The starting design is a nanobody modelled against a DUF968 domain-containing protein, lying across a loop and the helical surface beside it.

Target sequence: MSTAAEKRYMAQVAALGCAICRRLGLGVTPAQVHHPRADAGMGQRASDFDTIPLCPYHHTGDGGFHALGPVRFAAEYGVTERELTEQTRRDVEQANTDARLW

Starting nanobody: EVQLVESGGGVVQPGGSLRLSCAASGFAFSRAALYWYRQAAGIERELIASINANGYTLYVDSVKGRFTISRDNSENTMYLQMNSLRAEDTGLYYCAALIKLPNNQHPKYWGQGTLVTVSS

Predicted starting complex, target first:
């Protein structure tokens, strides 16, 4: 089960809004937390610290990761799961930095 | 009613150029992500270029440097300038638009396609 730190991280990820909608210029769209599949073994999922925010359409919908798979998703949006994980971590860190500043 | 109407297709020799247009109506064009796809005979439709609502563009490697996607929000029209055309560029070219509705649903709409034939 997720630790308190992992749960806080995933809440911050969801709060960012859909990573793909933001990249497309469609505004902030409520997001679900997606565990990347690229580095996960069979029957396993990625760390909670590797999660990325995707709205229902870009998560499980027709234009989403589960429908397209990793190759078509990257081709469609110009970004891989790994790149989105890295961007999400930077965005969460930036939000934490902003919260610490007066 | 949402409509996307492509035009500008035709027959051109290798090395030639064509400019495709996609005239749109029935939605907030400036807030849509826009796409060009192509479909050669016997092959699945493939994405070739996109331009998001902020004007950021993406191209697949096979067309990068030869094709330019653009949008004119004042005319509700998207364009595809195709230069240095090759025989493998032959196919039916579709425009598509991904729209976000106020309820956060994302309908995707398609045009009927315009035929581009590159032959000597």
């Amino acid at each position: 089960m997720s630790t308190a730190a992992e749960k806080r991280y995933m809440a911050q990820v969801a709060a960012l809004g859909c990573a793909i909608c933001r990249r497309l210029g469609l505004g902030v769209t409520p997001a679900q937390v997606h565990h990347p599949r690229a580095d996960a073994g069979m029957g396993q999922r990625a760390s909670d610290f590797d999660t990325i925010p995707l709205c229902p359409y870009h998560h499980t919908g027709d234009g989403g990761f589960h429908a397209l798979g990793p190759v078509r998703f990257a081709a469609e949006y110009g970004v891989t799961e790994r790149e989105l994980t890295e961007q999400t971590r930077r965005d969460v860190e930036q939000a934490n930095t902003d919260a610490r500043l007066w | 009613e949402v409509q996307l109407v492509e035009s500008g297709g035709g027959v051109v020799q290798p090395g030639g150029s064509l400019r495709l247009s996609c005239a749109a109506s029935g939605f907030a064009f400036s807030r849509a992500a826009l796409y060009w796809y192509r479909q050669a005979a016997g092959i699945e439709r493939e994405l070739i270029a996109s331009i998001n609502a902020n004007g950021y563009t993406l191209y697949v490697d096979s067309v990068k440097g030869r094709f330019t996607i653009s949008r004119d929000n004042s005319e509700n029209t998207m364009y595809l300038q195709m230069n240095s055309l090759r025989a493998e560029d032959t196919g039916l070219y579709y425009c598509a638009a991904l729209i976000k509705l106020p309820n956060n649903q994302h309908p995707k709409y398609w045009g009927q396609g315009t035929l581009v034939t590159v032959s000597s």

Every structure and binding outcome here comes from computation, not measurement. Numbering runs sequentially along each chain, with no antibody scheme, and residues belong to the binder unless marked as the target's.

In CDR3, K100 hydrogen-bonds to target T29 and the backbone of target L26 and V28, while N104 rests on target T29 and P30. L98 and H106 meet target Y57, and H106 also reaches target C21. A33 of CDR1 and N52 and A53 of CDR2 gather around target L24. Target E76 takes a salt bridge from K108, a hydrogen bond from framework Y37 and packing from L47, and L58 covers target Y77 and G78. Each mutant is made from, and compared with, the best design so far, the incumbent.

The first mutant carries L98I and K108F, and the predicted verdict is strongly destabilizing for binding. Phenylalanine cannot keep the salt bridge to target E76, and isoleucine moves the branch point of the side chain facing target Y57. Either could hurt, but no reliable pose emerges to separate them.

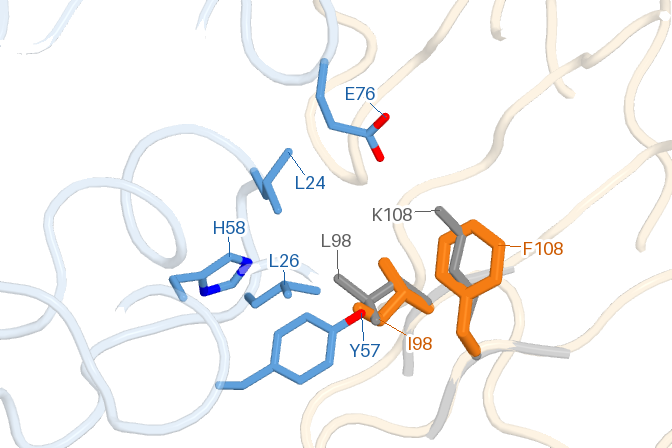
L98I and K108F laid onto the earlier pose near target Y57 and E76, with old side chains gray, new ones orange and target residues blue. The close-ups each come from a single predicted structure, whose polar contacts are dashed; the text follows the consensus of the predictions, so the two can differ.

The N54I, K100S mutant behaves in the model as a badly compromised binder. N54 only grazes target R22, L24 and G25, whereas K100 is hydrogen-bonded into the target loop. Serine is probably too short to reach those partners, making it the likelier culprit, though the mutant cannot be placed with confidence.

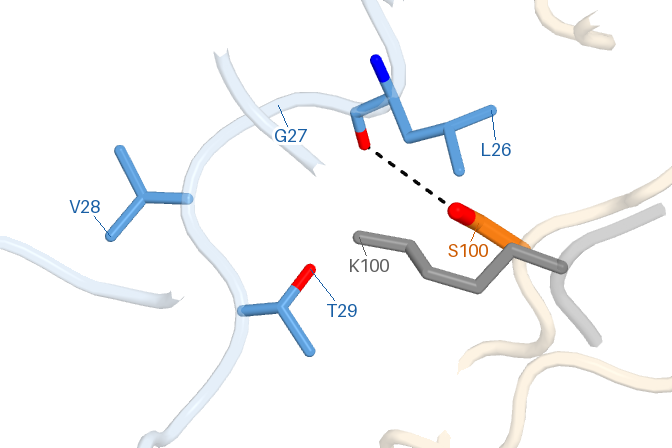
K100S beside target L26, V28 and T29.

With N52Y and H106L, the predicted interface is far worse than the incumbent's. Tyrosine replaces a small amide that hydrogen-bonds to the backbone of target R23, and leucine replaces the ring lying against target C21 and Y57. There is no trustworthy pose, so the blame cannot be divided.

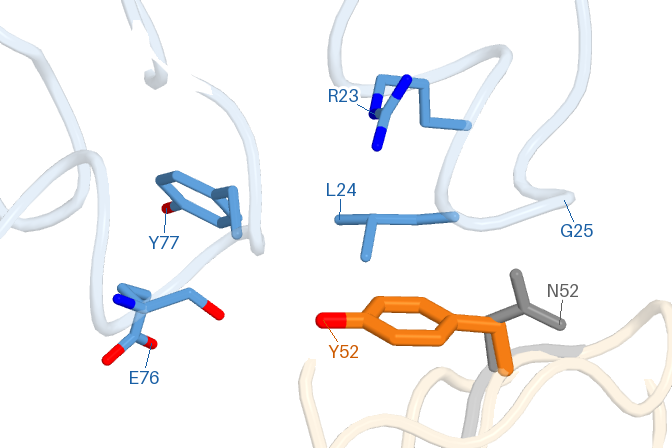
N52Y laid onto the earlier pose, near target R23, L24 and Y77.

The thing to know about N52R with K100L is that it greatly weakens the predicted interaction. Both original side chains hydrogen-bond to target backbone. Leucine has no side-chain donor, and arginine would bring positive charge close to target R23. Both are plausible costs, though the binding geometry is unresolved.

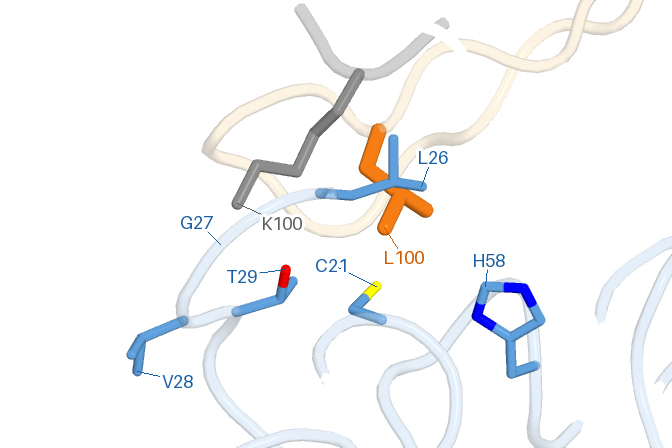
K100L laid onto the earlier pose, along target L26 through T29.

If Y35Q and N54S are engineered into this binder, the target is expected to find it a looser partner. Y35 only brushes target L24, E76 and Y77, and N54 is similarly peripheral, yet the mutant finds no convincing pose. Such light contacts do not explain the loss.

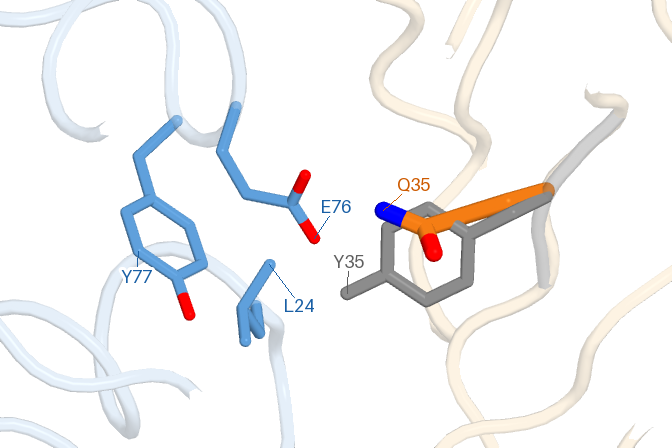
Y35Q laid onto the earlier pose, near target L24, E76 and Y77.

Computed for K100R with H106P: much weaker binding, and no dependable pose. Arginine keeps the charge but offers the target loop a broader, flatter head group. Proline removes the ring that meets target C21 and Y57 and restricts the backbone, so it may distort CDR3 whatever the arginine does.

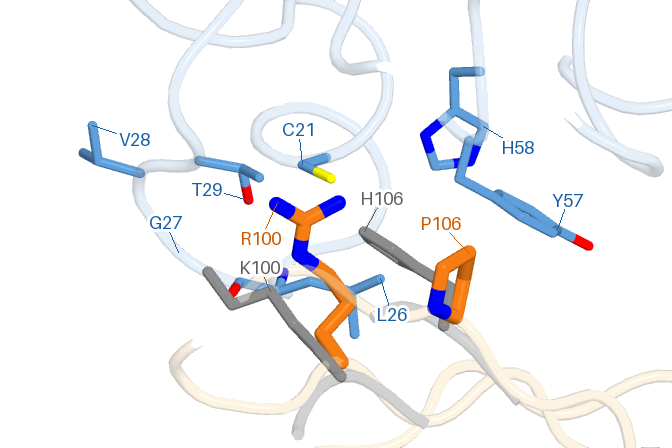
K100R and H106P laid onto the earlier pose, near target C21, T29 and Y57.

Next come F29V and H106L, and the predicted verdict is stabilizing for binding. Position 29 has no lasting target contact before or after. Leucine sits against target C21 and Y57 as histidine did, and a nonpolar side chain may suit that sulfur and aromatic surface better, although V29 could contribute indirectly. Leucine at 106 is evidently tolerable, which casts suspicion on N52Y in the earlier pairing. Both substitutions pass into the new incumbent.

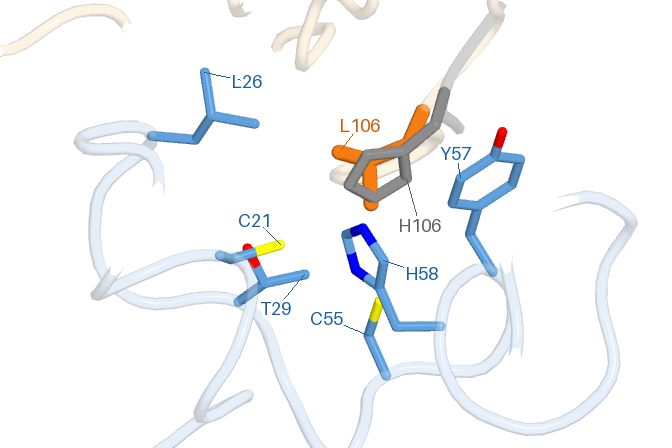
H106L beside target C21 and Y57.

The N52D, Y56R mutant behaves as an improved binder in the model and becomes the incumbent. Aspartate stays against target L24 but gives up the hydrogen bond to the backbone of target R23. R56, replacing a tyrosine with no persistent contact, comes near the like charge of target R23, and Y37 loses its bond to target E76. These contacts do not account for the gain.

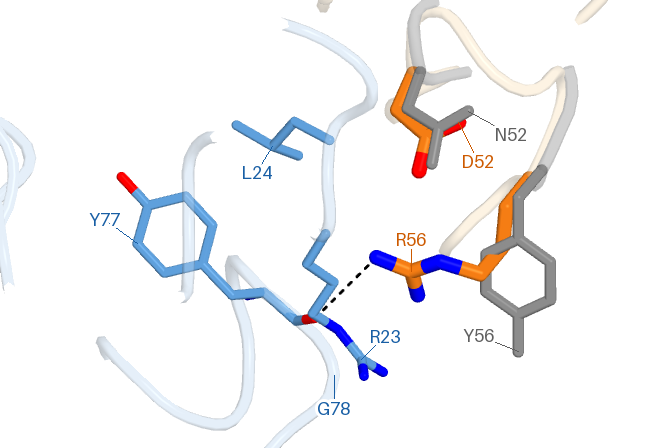
N52D and Y56R near target R23, L24 and Y77.

For R31V with L98G, the modelled interface is far worse than the incumbent's, and the pose is uncertain. R31 merely skims target L26, but L98 now lies against both target L26 and Y57. Glycine would remove that hydrophobic filling and loosen CDR3, which seems the more likely cause.

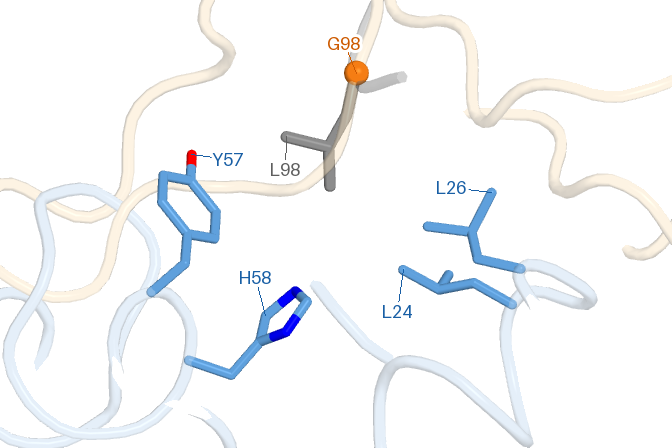
L98G laid onto the earlier pose, near target L26 and Y57.

The thing to know about D52Y with P107K is that it leaves the predicted interaction about where it was. Tyrosine keeps the contact with target L24 and hydrogen-bonds to the backbone of target E76, while N54 settles against target G25. Neither residue at 107 engages the target steadily. A ring therefore fits at 52 in this background, but the pair brings no net advantage and is not kept.

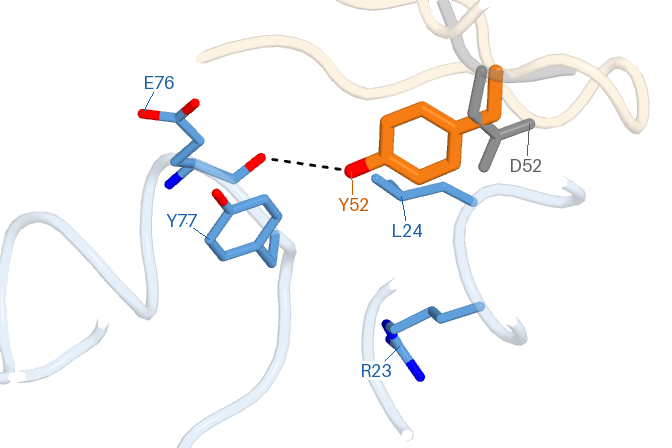
D52Y near target L24, E76 and Y77.

If T57I and K100L are introduced, the target should find a looser partner, according to the model. Position 57 makes no regular contact either way. L100 lies along target L26, G27 and T29, but the lysine's hydrogen bonds are gone. Nonpolar contact appears to be a poor exchange where the target loop offers polar groups.

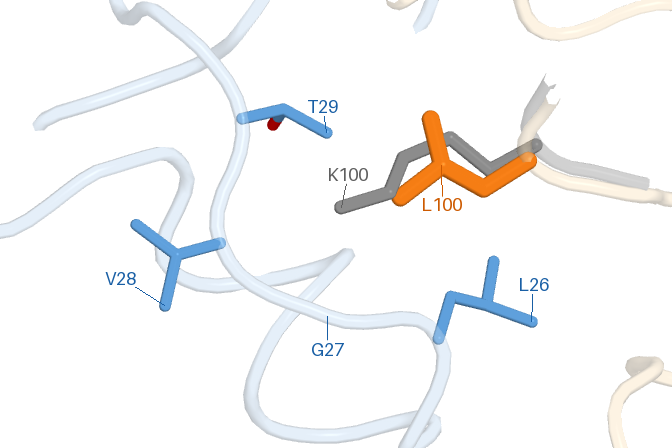
K100L beside target L26, G27 and T29.

Computed for K100Y with N104M: much weaker binding. Both substitutions alter the grip on the target loop, one replacing the hydrogen-bonding amine with a rigid ring, the other lengthening the side chain over target T29 and P30. Crowding is possible, but there is no credible pose to confirm it.

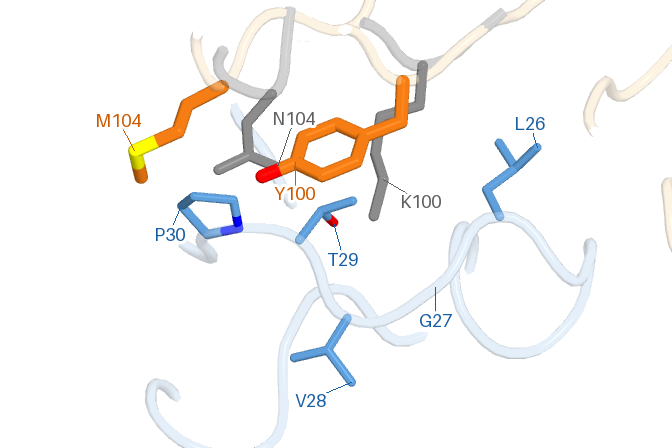
K100Y and N104M along target L26 through P30.

For K100S with L106T, the predicted verdict is strongly destabilizing for binding. Serine hardly reaches target L26 and T29 and makes none of the lysine's hydrogen bonds. Threonine holds on to target Y57 but loses target C21. Y37 regains its bond to target E76, apparently too little to offset shortening both CDR3 side chains.

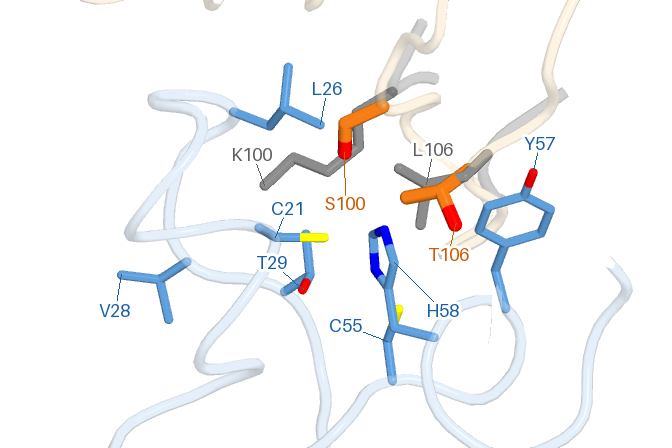
K100S and L106T near target C21, T29 and Y57.

The D52N, N104G mutant behaves in the model as a severely compromised binder, with no settled pose. Asparagine at 52 sat against target L24 in earlier incumbents, so suspicion falls on glycine, which removes the side chain over target T29 and P30 and adds flexibility. Those incumbents lacked R56, however, so the reversion is not cleared.

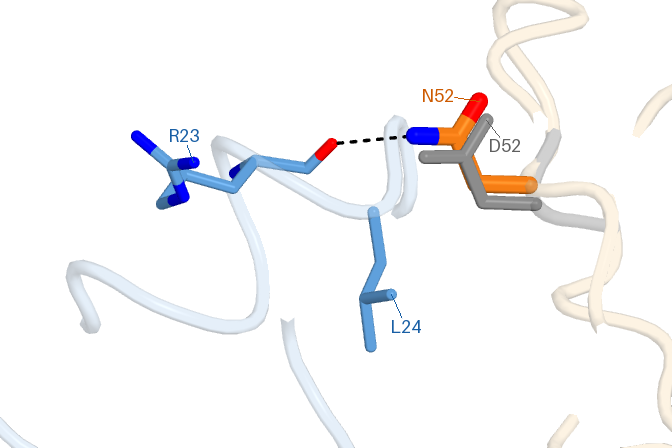
D52N beside target R23 and L24.

With A53K and L106V, the predicted interface is far worse than the incumbent's, and its geometry is unreliable. A53 sits against target G25 with its backbone hydrogen-bonded to that of target L24, a close approach that may leave no room for lysine. Valine, shorter than leucine, may also struggle to span target C21 and Y57.

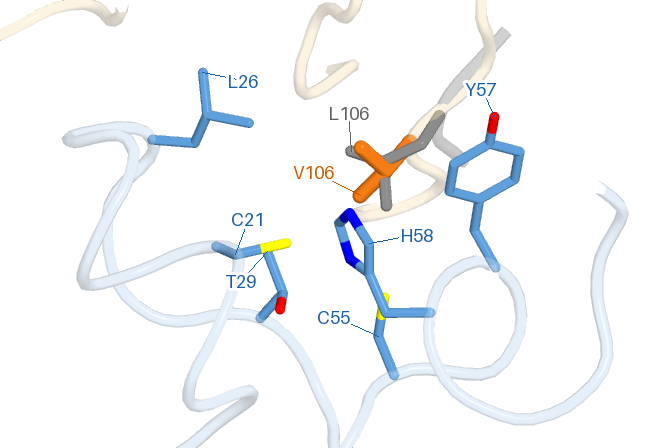
L106V near target C21 and Y57.

The thing to know about A32V with L106F is that it weakens the predicted interaction. Position 32 only grazes target L26 with either residue. Phenylalanine keeps target C21 and Y57 and spreads to target T29, C55 and H58. Touching more need not mean fitting better: the ring may crowd this site, or V32 may disturb CDR1.

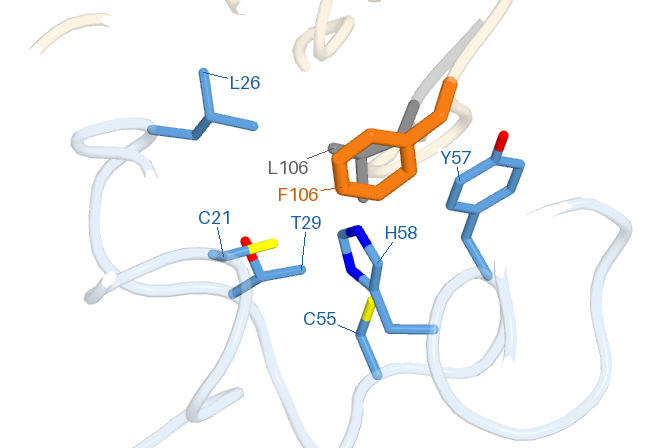
L106F among target C21, T29, C55, Y57 and H58.

If D52F and P107K are engineered in, the target is predicted to find a tighter partner, and this mutant becomes the incumbent. Phenylalanine keeps target L24 and adds target Y77, N54 comes against target G25, and K107 has no steady contact. The earlier D52Y, P107K mutant differs only by a hydroxyl, so the advantage over it belongs to position 52. A plain ring probably nestles between the target's leucine and tyrosine more easily without a polar tip to satisfy.

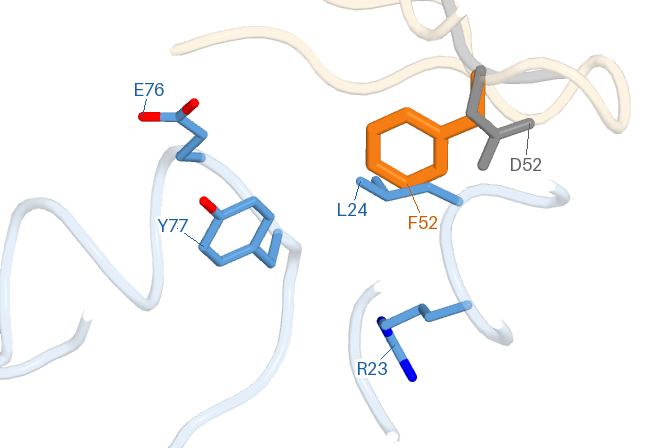
D52F near target L24 and Y77.

Computed for F52L with K100L: much weaker binding. L52 retains target L24 but no longer reaches target Y77, and L100 touches target T29 without hydrogen bonds. Elsewhere, Y35 comes off target E76, L58 leaves target Y77, and N54 loses its bond to the backbone of target R23. Although Y37 bonds to target E76 again, the scattered losses suggest that the whole nanobody shifts.

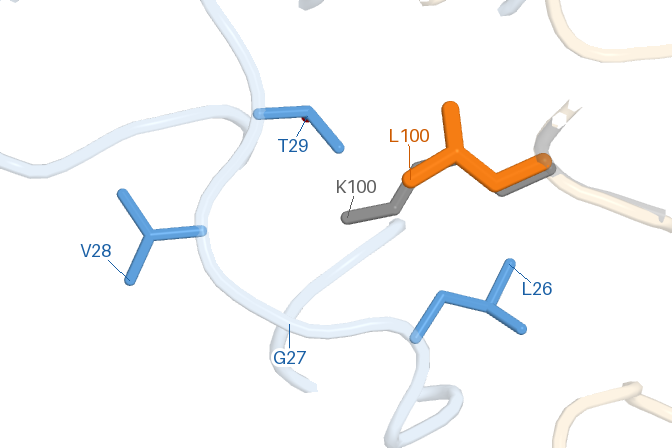
K100L beside target L26, V28 and T29.

The best design overall is thus the D52F, P107K mutant. It differs from the start by F29V, N52F, Y56R, H106L and P107K, and it is predicted to bind far better, with a confidently modelled interface.

Final nanobody: EVQLVESGGGVVQPGGSLRLSCAASGFAVSRAALYWYRQAAGIERELIASIFANGRTLYVDSVKGRFTISRDNSENTMYLQMNSLRAEDTGLYYCAALIKLPNNQLKKYWGQGTLVTVSS

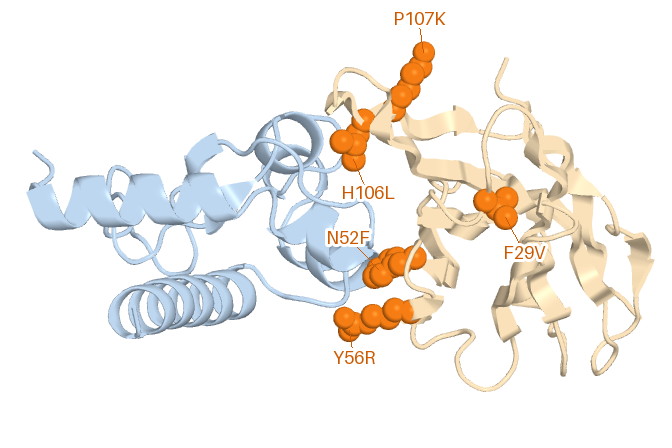
The whole final complex, with the target pale blue, the binder pale orange and side chains that differ from the start as orange spheres.

Against this target, the predictions favor lysine at 100, hydrogen-bonded to target T29 and the backbone of target L26 and V28. Every mutant with serine, leucine, arginine or tyrosine there fares worse, although each carries a second substitution. They also favor well-sized hydrophobic side chains: phenylalanine at 52 for target L24 and Y77, leucine at 98 for target L26 and Y57, and leucine at 106 for target C21 and Y57.

Around that core, the favored design keeps a small A53 against the target backbone, N54 bonded to the backbone of target R23, N104 over target P30 and L58 on target Y77 and G78. Y35 and L47 lie against target E76, and salt bridges join K108 to target E76 and E44 to target R72. V29, R56 and K107 come along without evidence of individual benefit. With the caution that paired substitutions require, the predictions argue against glycine at 98 or 104, bulk at 53, losing the charge at 108, and replacing leucine at 106 with either a shorter side chain or a large ring.